Side-chain substitutions in a minibinder against an archaeal Mrr domain protein

The target is the restriction endonuclease type IV Mrr domain-containing protein from a Thermoprotei archaeon.

Target sequence: MHETLSYIARELAKRGYKITEEASIRGIAGFSYKFDLIVEDPSTKKKVSLMYVEEVDARHVIPILAIRYGMDMKHVIICTSSDEHAARLLREAGITVLSFESISDSSKLLEFIEKIFKENKG

Starting binder: MSKDFEDRFDKIDPKYTGREKALANLAQILLYVMAAIRVIELIIKSKEMTPEEKKKMIETILKNLIEYLKKKLKKLKKAIKEFFKEEKKGGKNN

This is the structural model for those sequences.
């Protein structure tokens, strides 16, 4: 598992989140998706998936969005680099994309992930 | 697309019968088509892309979809063959 994801997992566990590493979850289509982490807020039962993709580009857009249609949870992509248009399309489709090129500090990645759990849903 | 990334999405329970495998592959095809339709809509509506960038992105998206569908149709065909082989042996109501 990527070192940054290991850091995120440890820090979220300290903060009371339930962490499942290298999780394989069956989707609505009857096949499994493999995520690097599943993070659950025990108070709300909200789950967020984290997946590391070294370089996000146009090839990843359909497969990642298909995960959204096959599963009912928030999906976060963490990457070293990303094509600007591909990342924008994913974000417009409701996928969170966090790039090391634009986020140089692991603690800042942690802040973005926690914000997902703290969003007010009226 | 890297093989490690593809392996995250194409894992069918090894205990599935031919019928279950065929249904899973068909459902995956439908999910990918739905995703492609949404992505193309977003590209068309984009205010950030030039017409040339939209054309190139749509061509790339369709190329990737076609490559995926060819692979999945092959797996679906194999799963359907397994289903009919299983029914012939069972000779019954499955």
């Amino acid at each position: 598992m990527h070192e940054t994801l290991s850091y995120i997992a440890r820090e979220l566990a300290k903060r009371g989140y339930k962490i499942t590493e290298e999780a394989s979850i069956r989707g609505i289509a009857g096949f499994s998706y493999k995520f690097d982490l599943i993070v659950e807020d025990p108070s709300t039962k909200k789950k967020v998936s984290l997946m590391y993709v070294e370089e996000v580009d146009a090839r990843h857009v359909i497969p990642i969005l298909a995960i959204r249609y096959g599963m009912d949870m928030k999906h976060v992509i963490i990457c070293t680099s990303s094509d600007e248009h591909a990342a924008r399309l994913l974000r417009e489709a409701g996928i969170t994309v966090l790039s090391f090129e634009s986020i140089s500090d692991s603690s800042k990645l942690l802040e973005f992930i926690e914000k997902i759990f703290k969003e007010n849903k009226g | 697309m890297s093989k490690d990334f593809e392996d995250r999405f194409d894992k069918i329970d090894p205990k599935y019968t031919g019928r279950e495998k065929a249904l899973a592959n068909l459902a995956q095809i439908l999910l990918y088509v739905m995703a492609a339709i949404r992505v193309i809509e977003l590209i068309i509506k984009s205010k950030e892309m030039t017409p040339e960038e939209k054309k190139k992105m749509i061509e790339t998206i369709l190329k990737n979809l076609i490559e995926y569908l060819k692979k999945k149709l092959k797996k679906l065909k194999k799963a359907i063959k397994e289903f009919f082989k299983e029914e012939k042996k069972g000779g019954k109501n499955n």

Every structure and change in binding described here is predicted, not measured.

The first mutant combines R8→D and R38→V. Binder R8 forms a salt bridge with target D36, hydrogen-bonds to the backbone at K34 and Y52, and rests on M51, while binder R38 touches target L65. The variant is predicted to perform worse than the starting design, which remains the current lead. D8 keeps none of those partners and meets only target Y33, and V38 shifts to target Y69. Putting an acid where arginine paired with an acid is the likely problem.

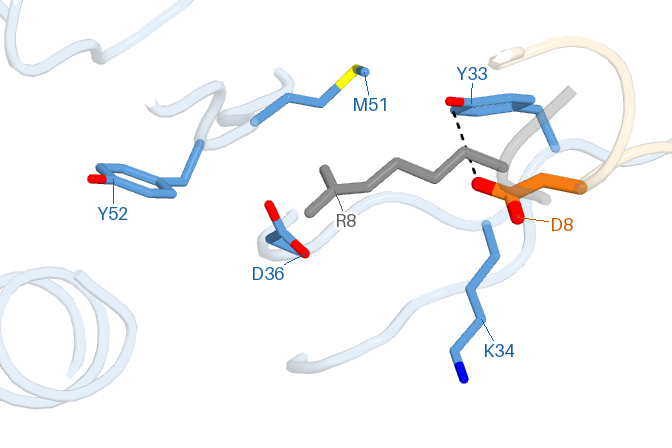
R8→D, with the old side chain gray, the new one orange, and target Y33, K34, D36, M51 and Y52 blue. Throughout, dashed lines are the polar contacts of just the one model drawn; the discussion ignores those that don't recur across predictions.

Next come A27→P and V39→L in the binder's second helix, where the old residues touch target A29 and V61 respectively. Carrying both, the binder is expected to attach about as firmly as the current lead, which stays. P27 keeps its contact, and L39 adds target I62 and L65. Proline's usual cost within a helix may offset the extra packing.

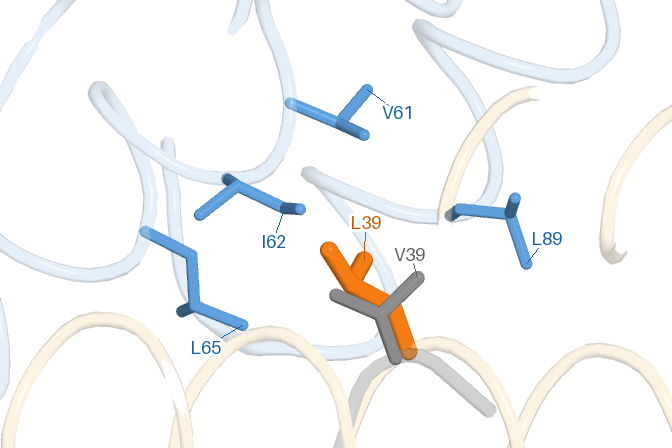
V39→L beside target V61, I62, L65 and L89.

R8→N, I43→F, M49→Y and N64→E alter the salt-bridging arginine along with residues touching target L89 (I43), H85 and L89 (M49), and R59 (N64). Together they greatly weaken predicted binding. The complex cannot be modelled reliably, so there are no new contacts to interpret, though losing the arginine plausibly contributes.

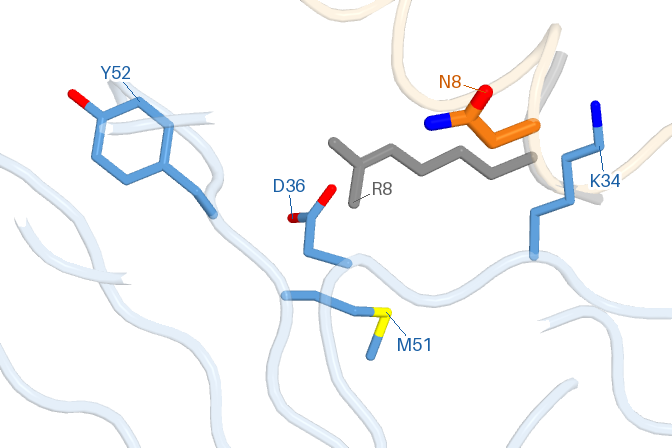
R8→N with target K34, D36, M51 and Y52.

L31→G and I61→G remove a leucine lying against target F31 and Y69 and an isoleucine lying against target I62. This variant is computed to be a far weaker binder than the current lead. Both glycines only graze the target. They probably leave hydrophobic surface uncovered and may also loosen their helices.

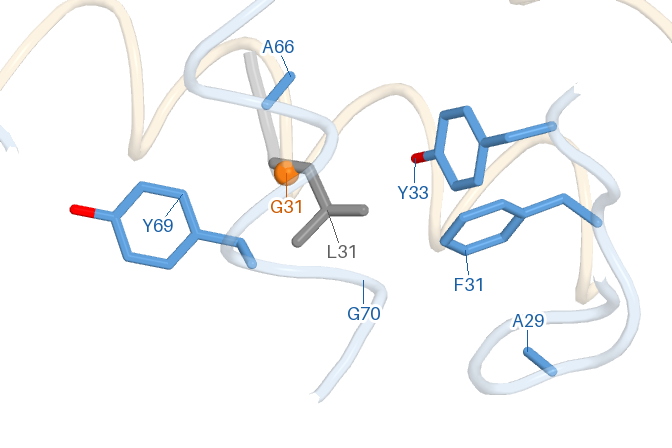
L31→G among target F31, Y33, A66 and Y69.

A24→E and A35→S change two alanines in the second helix. A24 only brushes target A29 and F31, while A35 nestles among target I62, L65, A66 and Y69. Judged against the current lead, the modelled hold is looser. E24 reaches target G30 and F31, and S35 hydrogen-bonds to the backbone of target A66 but loses I62. That bond may not repay the cost of burying a hydroxyl in a greasy spot.

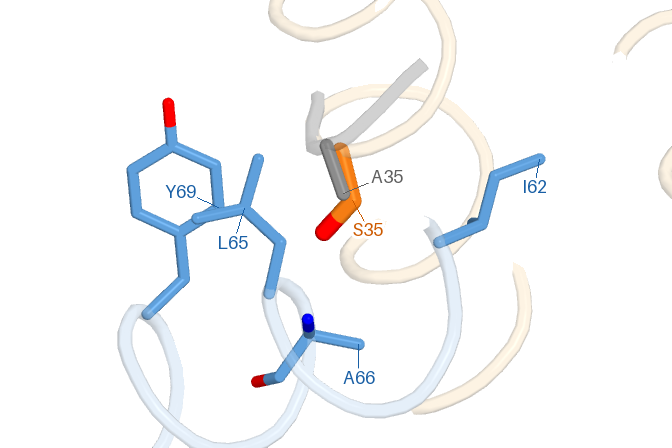
A35→S with target I62, L65, A66 and Y69.

M34→L and N64→Q replace residues that touch target Y69 and R59 respectively. The pair would seem to leave predicted affinity higher, and this mutant becomes the current lead. L34 still meets Y69, while Q64 adds a hydrogen bond to the backbone of target R59. Glutamine's longer reach is a plausible cause, although neither substitution is tested alone.

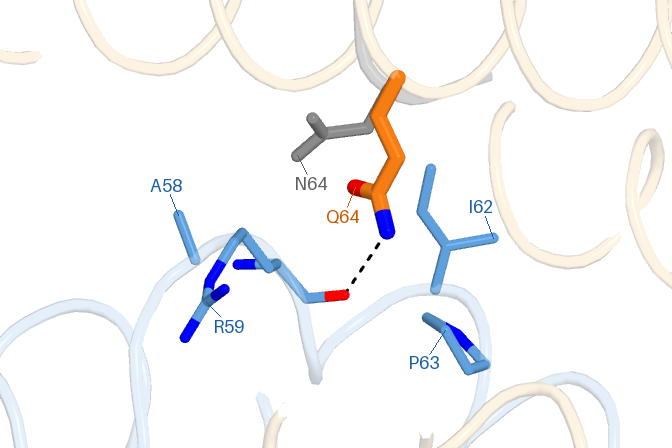
N64→Q near target A58, R59, I62 and P63.

I12→M changes a loop residue on target F31, and A35→T changes the alanine now touching target L65, A66 and Y69. This variant is predicted to perform worse than the current lead. M12 keeps its partner and T35 adds target I62, but binder L34, R38 and V39 lose their contacts with target Y69, L65 and I62. As with serine, a larger, polar residue seems to sit badly at position 35.

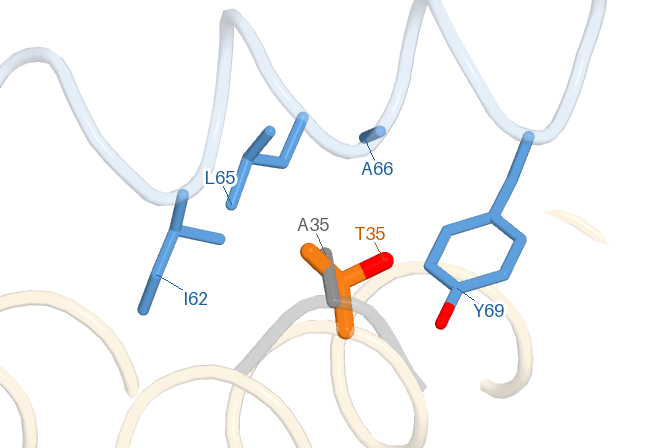
A35→T against target I62, L65, A66 and Y69.

L31→M alone replaces a leucine that, in the current lead, leans on target Y69. With it, the binder is expected to attach less firmly. M31 keeps Y69 and adds target F31, so the contacts don't explain the drop. Leucine's branched, less flexible shape may simply fit better.

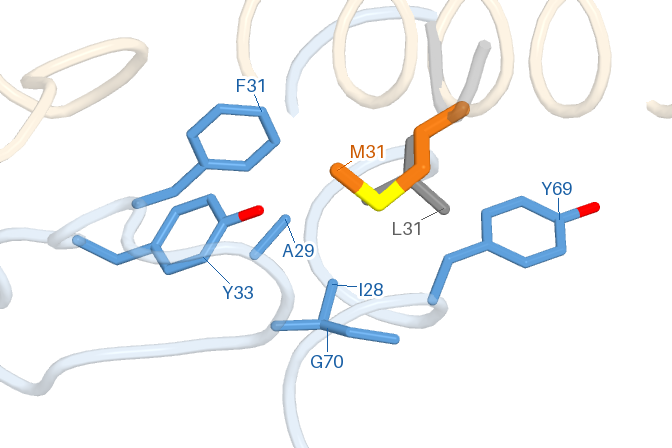
L31→M with target I28, F31, Y33 and Y69.

D13→E and A24→M involve a loop aspartate salt-bridged to target R26 and an alanine now resting on target F31. The substitutions leave computed binding about as it is and are not kept. E13 trades the salt bridge for a hydrogen bond to target S32, and M24 covers target G30 and F31. Gains and losses may cancel.

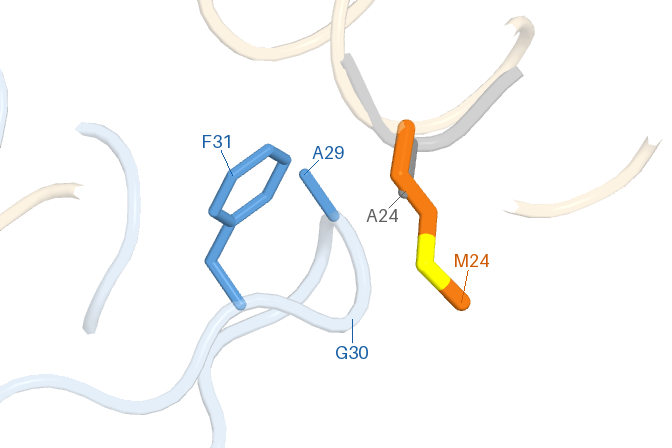
A24→M beside target A29, G30 and F31.

F9→W enlarges a first-helix residue touching target Y33, A66 and I67, and T60→F enlarges a third-helix residue that scarcely reaches target A58. The variant is predicted to be a stronger binder and becomes the current lead. W9 keeps the same partners, whereas F60 now lies across target A58 and R59. That added packing is the likelier source of the gain.

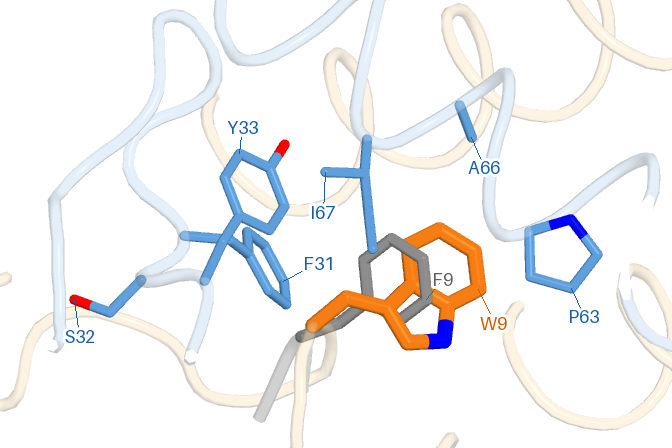
F9→W among target Y33, P63, A66 and I67.

A27→F and I61→V change residues touching target A29 and I62 respectively. The modelled hold is neither clearly firmer nor looser, so the current lead stays. F27 adds target I28, and V61 still reaches I62. Both positions seem to tolerate some variation in hydrophobic size.

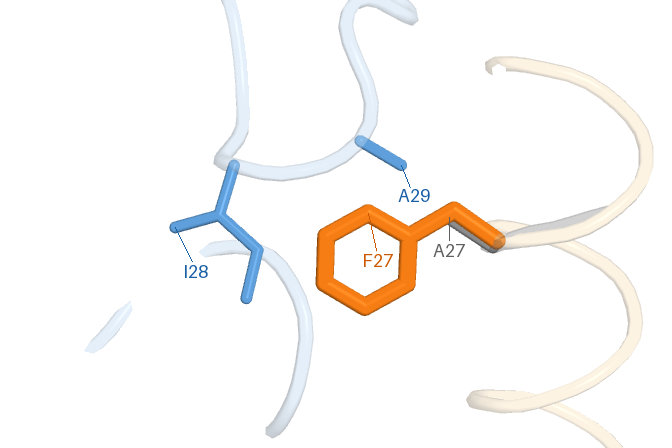
A27→F next to target I28 and A29.

W9→M removes the aromatic ring sitting against target Y33, A66 and I67. This appears to leave predicted affinity where it was, and the current lead is unchanged. M9 keeps Y33 and I67 and exchanges target A66 for P63, suggesting that the site needs hydrophobic bulk more than a ring.

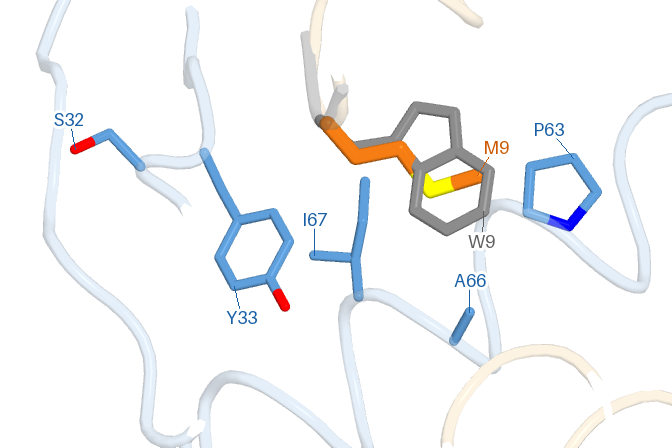
W9→M with target Y33, P63, A66 and I67.

Another mutant combines S2→N, W9→L, L34→Q and I61→F. Besides the tryptophan, these replace residues that skim target R59 (S2) or touch Y69 (L34) and I62 (I61). It is computed to perform on par with the current lead and is not kept. N2 has no lasting contact, L9 meets target P63 and I67, Q34 keeps Y69, and F61 spreads over target A58, V61, I62 and L89. Binder R8 loses some contact with target K34, which may offset that wider packing.

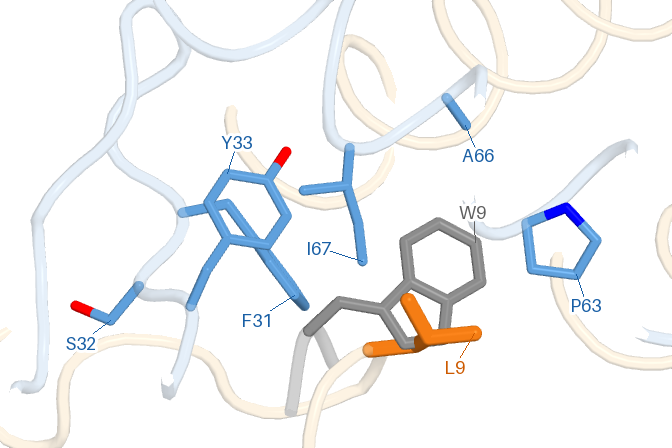
W9→L near target Y33, P63, A66 and I67.

W9→M returns alongside Y32→F, I43→V and K72→H. Binder Y32 lies on target I62 and P63, I43 touches target L89, and K72 hardly reaches target F31. Carrying these, the binder is expected to attach more firmly, and it becomes the current lead. M9 packs as it did alone, F32 and V43 keep their partners, and H72 makes no stable contact. Since W9→M was neutral alone, the other substitutions probably matter. Removing a hydroxyl from a nonpolar patch is one candidate, but the contacts don't settle it.

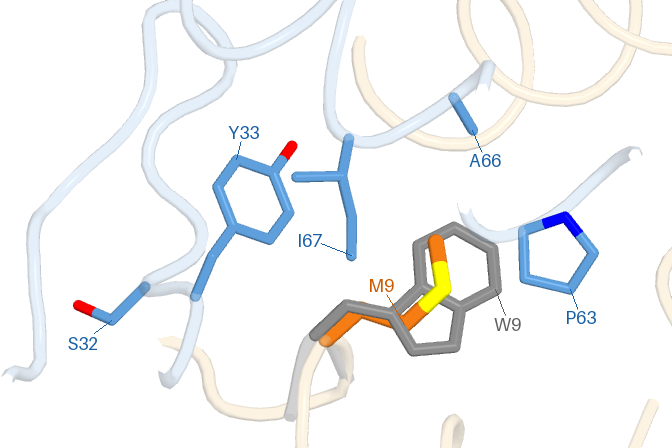
W9→M beside target S32, Y33, P63, A66 and I67.

K11→N changes a loop lysine whose backbone hydrogen-bonds to that of target S32. This substitution strengthens predicted binding and is carried forward. N11 keeps that bond, adds another to the S32 backbone, and touches target S32 and K34. A short, neutral amide likely suits this strand better than a positive charge near target K34.

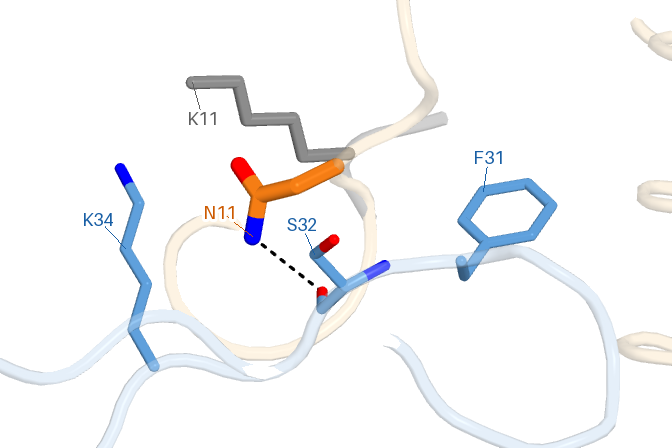
K11→N with target F31, S32 and K34.

R8→I, I12→D, V43→T and Q64→T replace the arginine paired with target D36, the hydrophobic contacts with target F31 and L89, and the glutamine bonded to the backbone of target R59. The variant is predicted to be a far weaker binder than the current lead. I8 touches only target I67, D12 has no stable partner, T43 just grazes L89, and T64 rests on target I62 without the hydrogen bond. Several anchors go at once, so the blame cannot be divided.

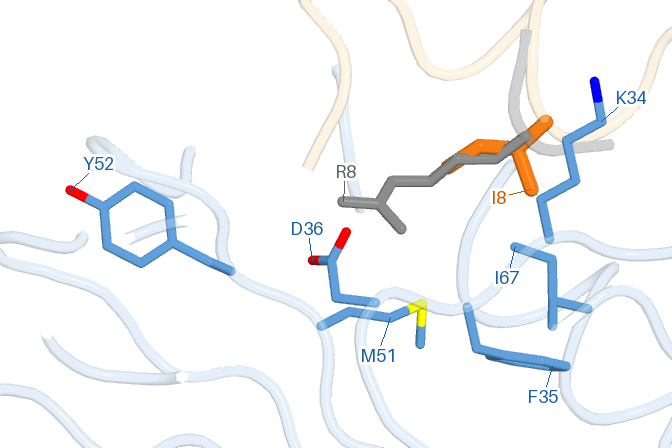
R8→I with target K34, D36, M51, Y52 and I67.

The best design overall is the one produced by K11→N, and it is predicted to bind far better than the start. It carries F9→M, K11→N, Y32→F, M34→L, I43→V, T60→F, N64→Q and K72→H.

Final binder: MSKDFEDRMDNIDPKYTGREKALANLAQILLFVLAAIRVIELVIKSKEMTPEEKKKMIEFILKQLIEYLKKHLKKLKKAIKEFFKEEKKGGKNN

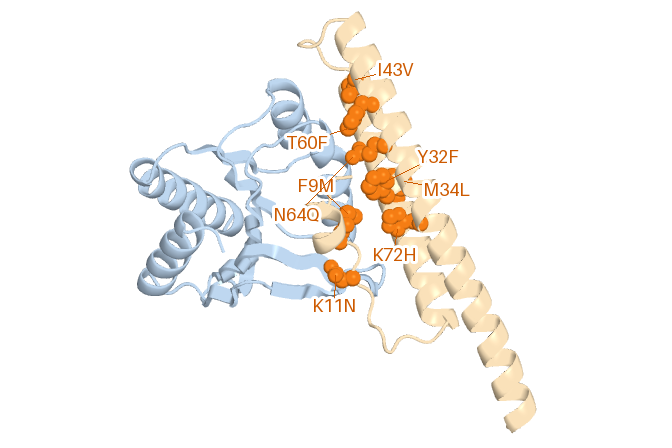
The final complex, with the target pale blue, the binder pale orange, and side chains that differ from the start as orange spheres.

Along the target's strands, the predictions favor polar anchors: arginine at binder position 8 for target D36 and the nearby backbone, and asparagine at 11 for target S32. Over the target's helix from I62 to Y69, they favor hydrophobic residues, with leucine at binder position 31, a small alanine at 35, and a sizeable nonpolar side chain, aromatic or not, at 9 and 61. Phenylalanine at binder positions 32 and 60 and glutamine at 64 also belong to improved designs, though none is tested alone. The predictions argue against glycine at 31 and 61 together, methionine at 31, and probably serine or threonine at 35. Replacing binder R8 also looks unwise, since every mutant that does so fares worse, albeit always alongside other substitutions.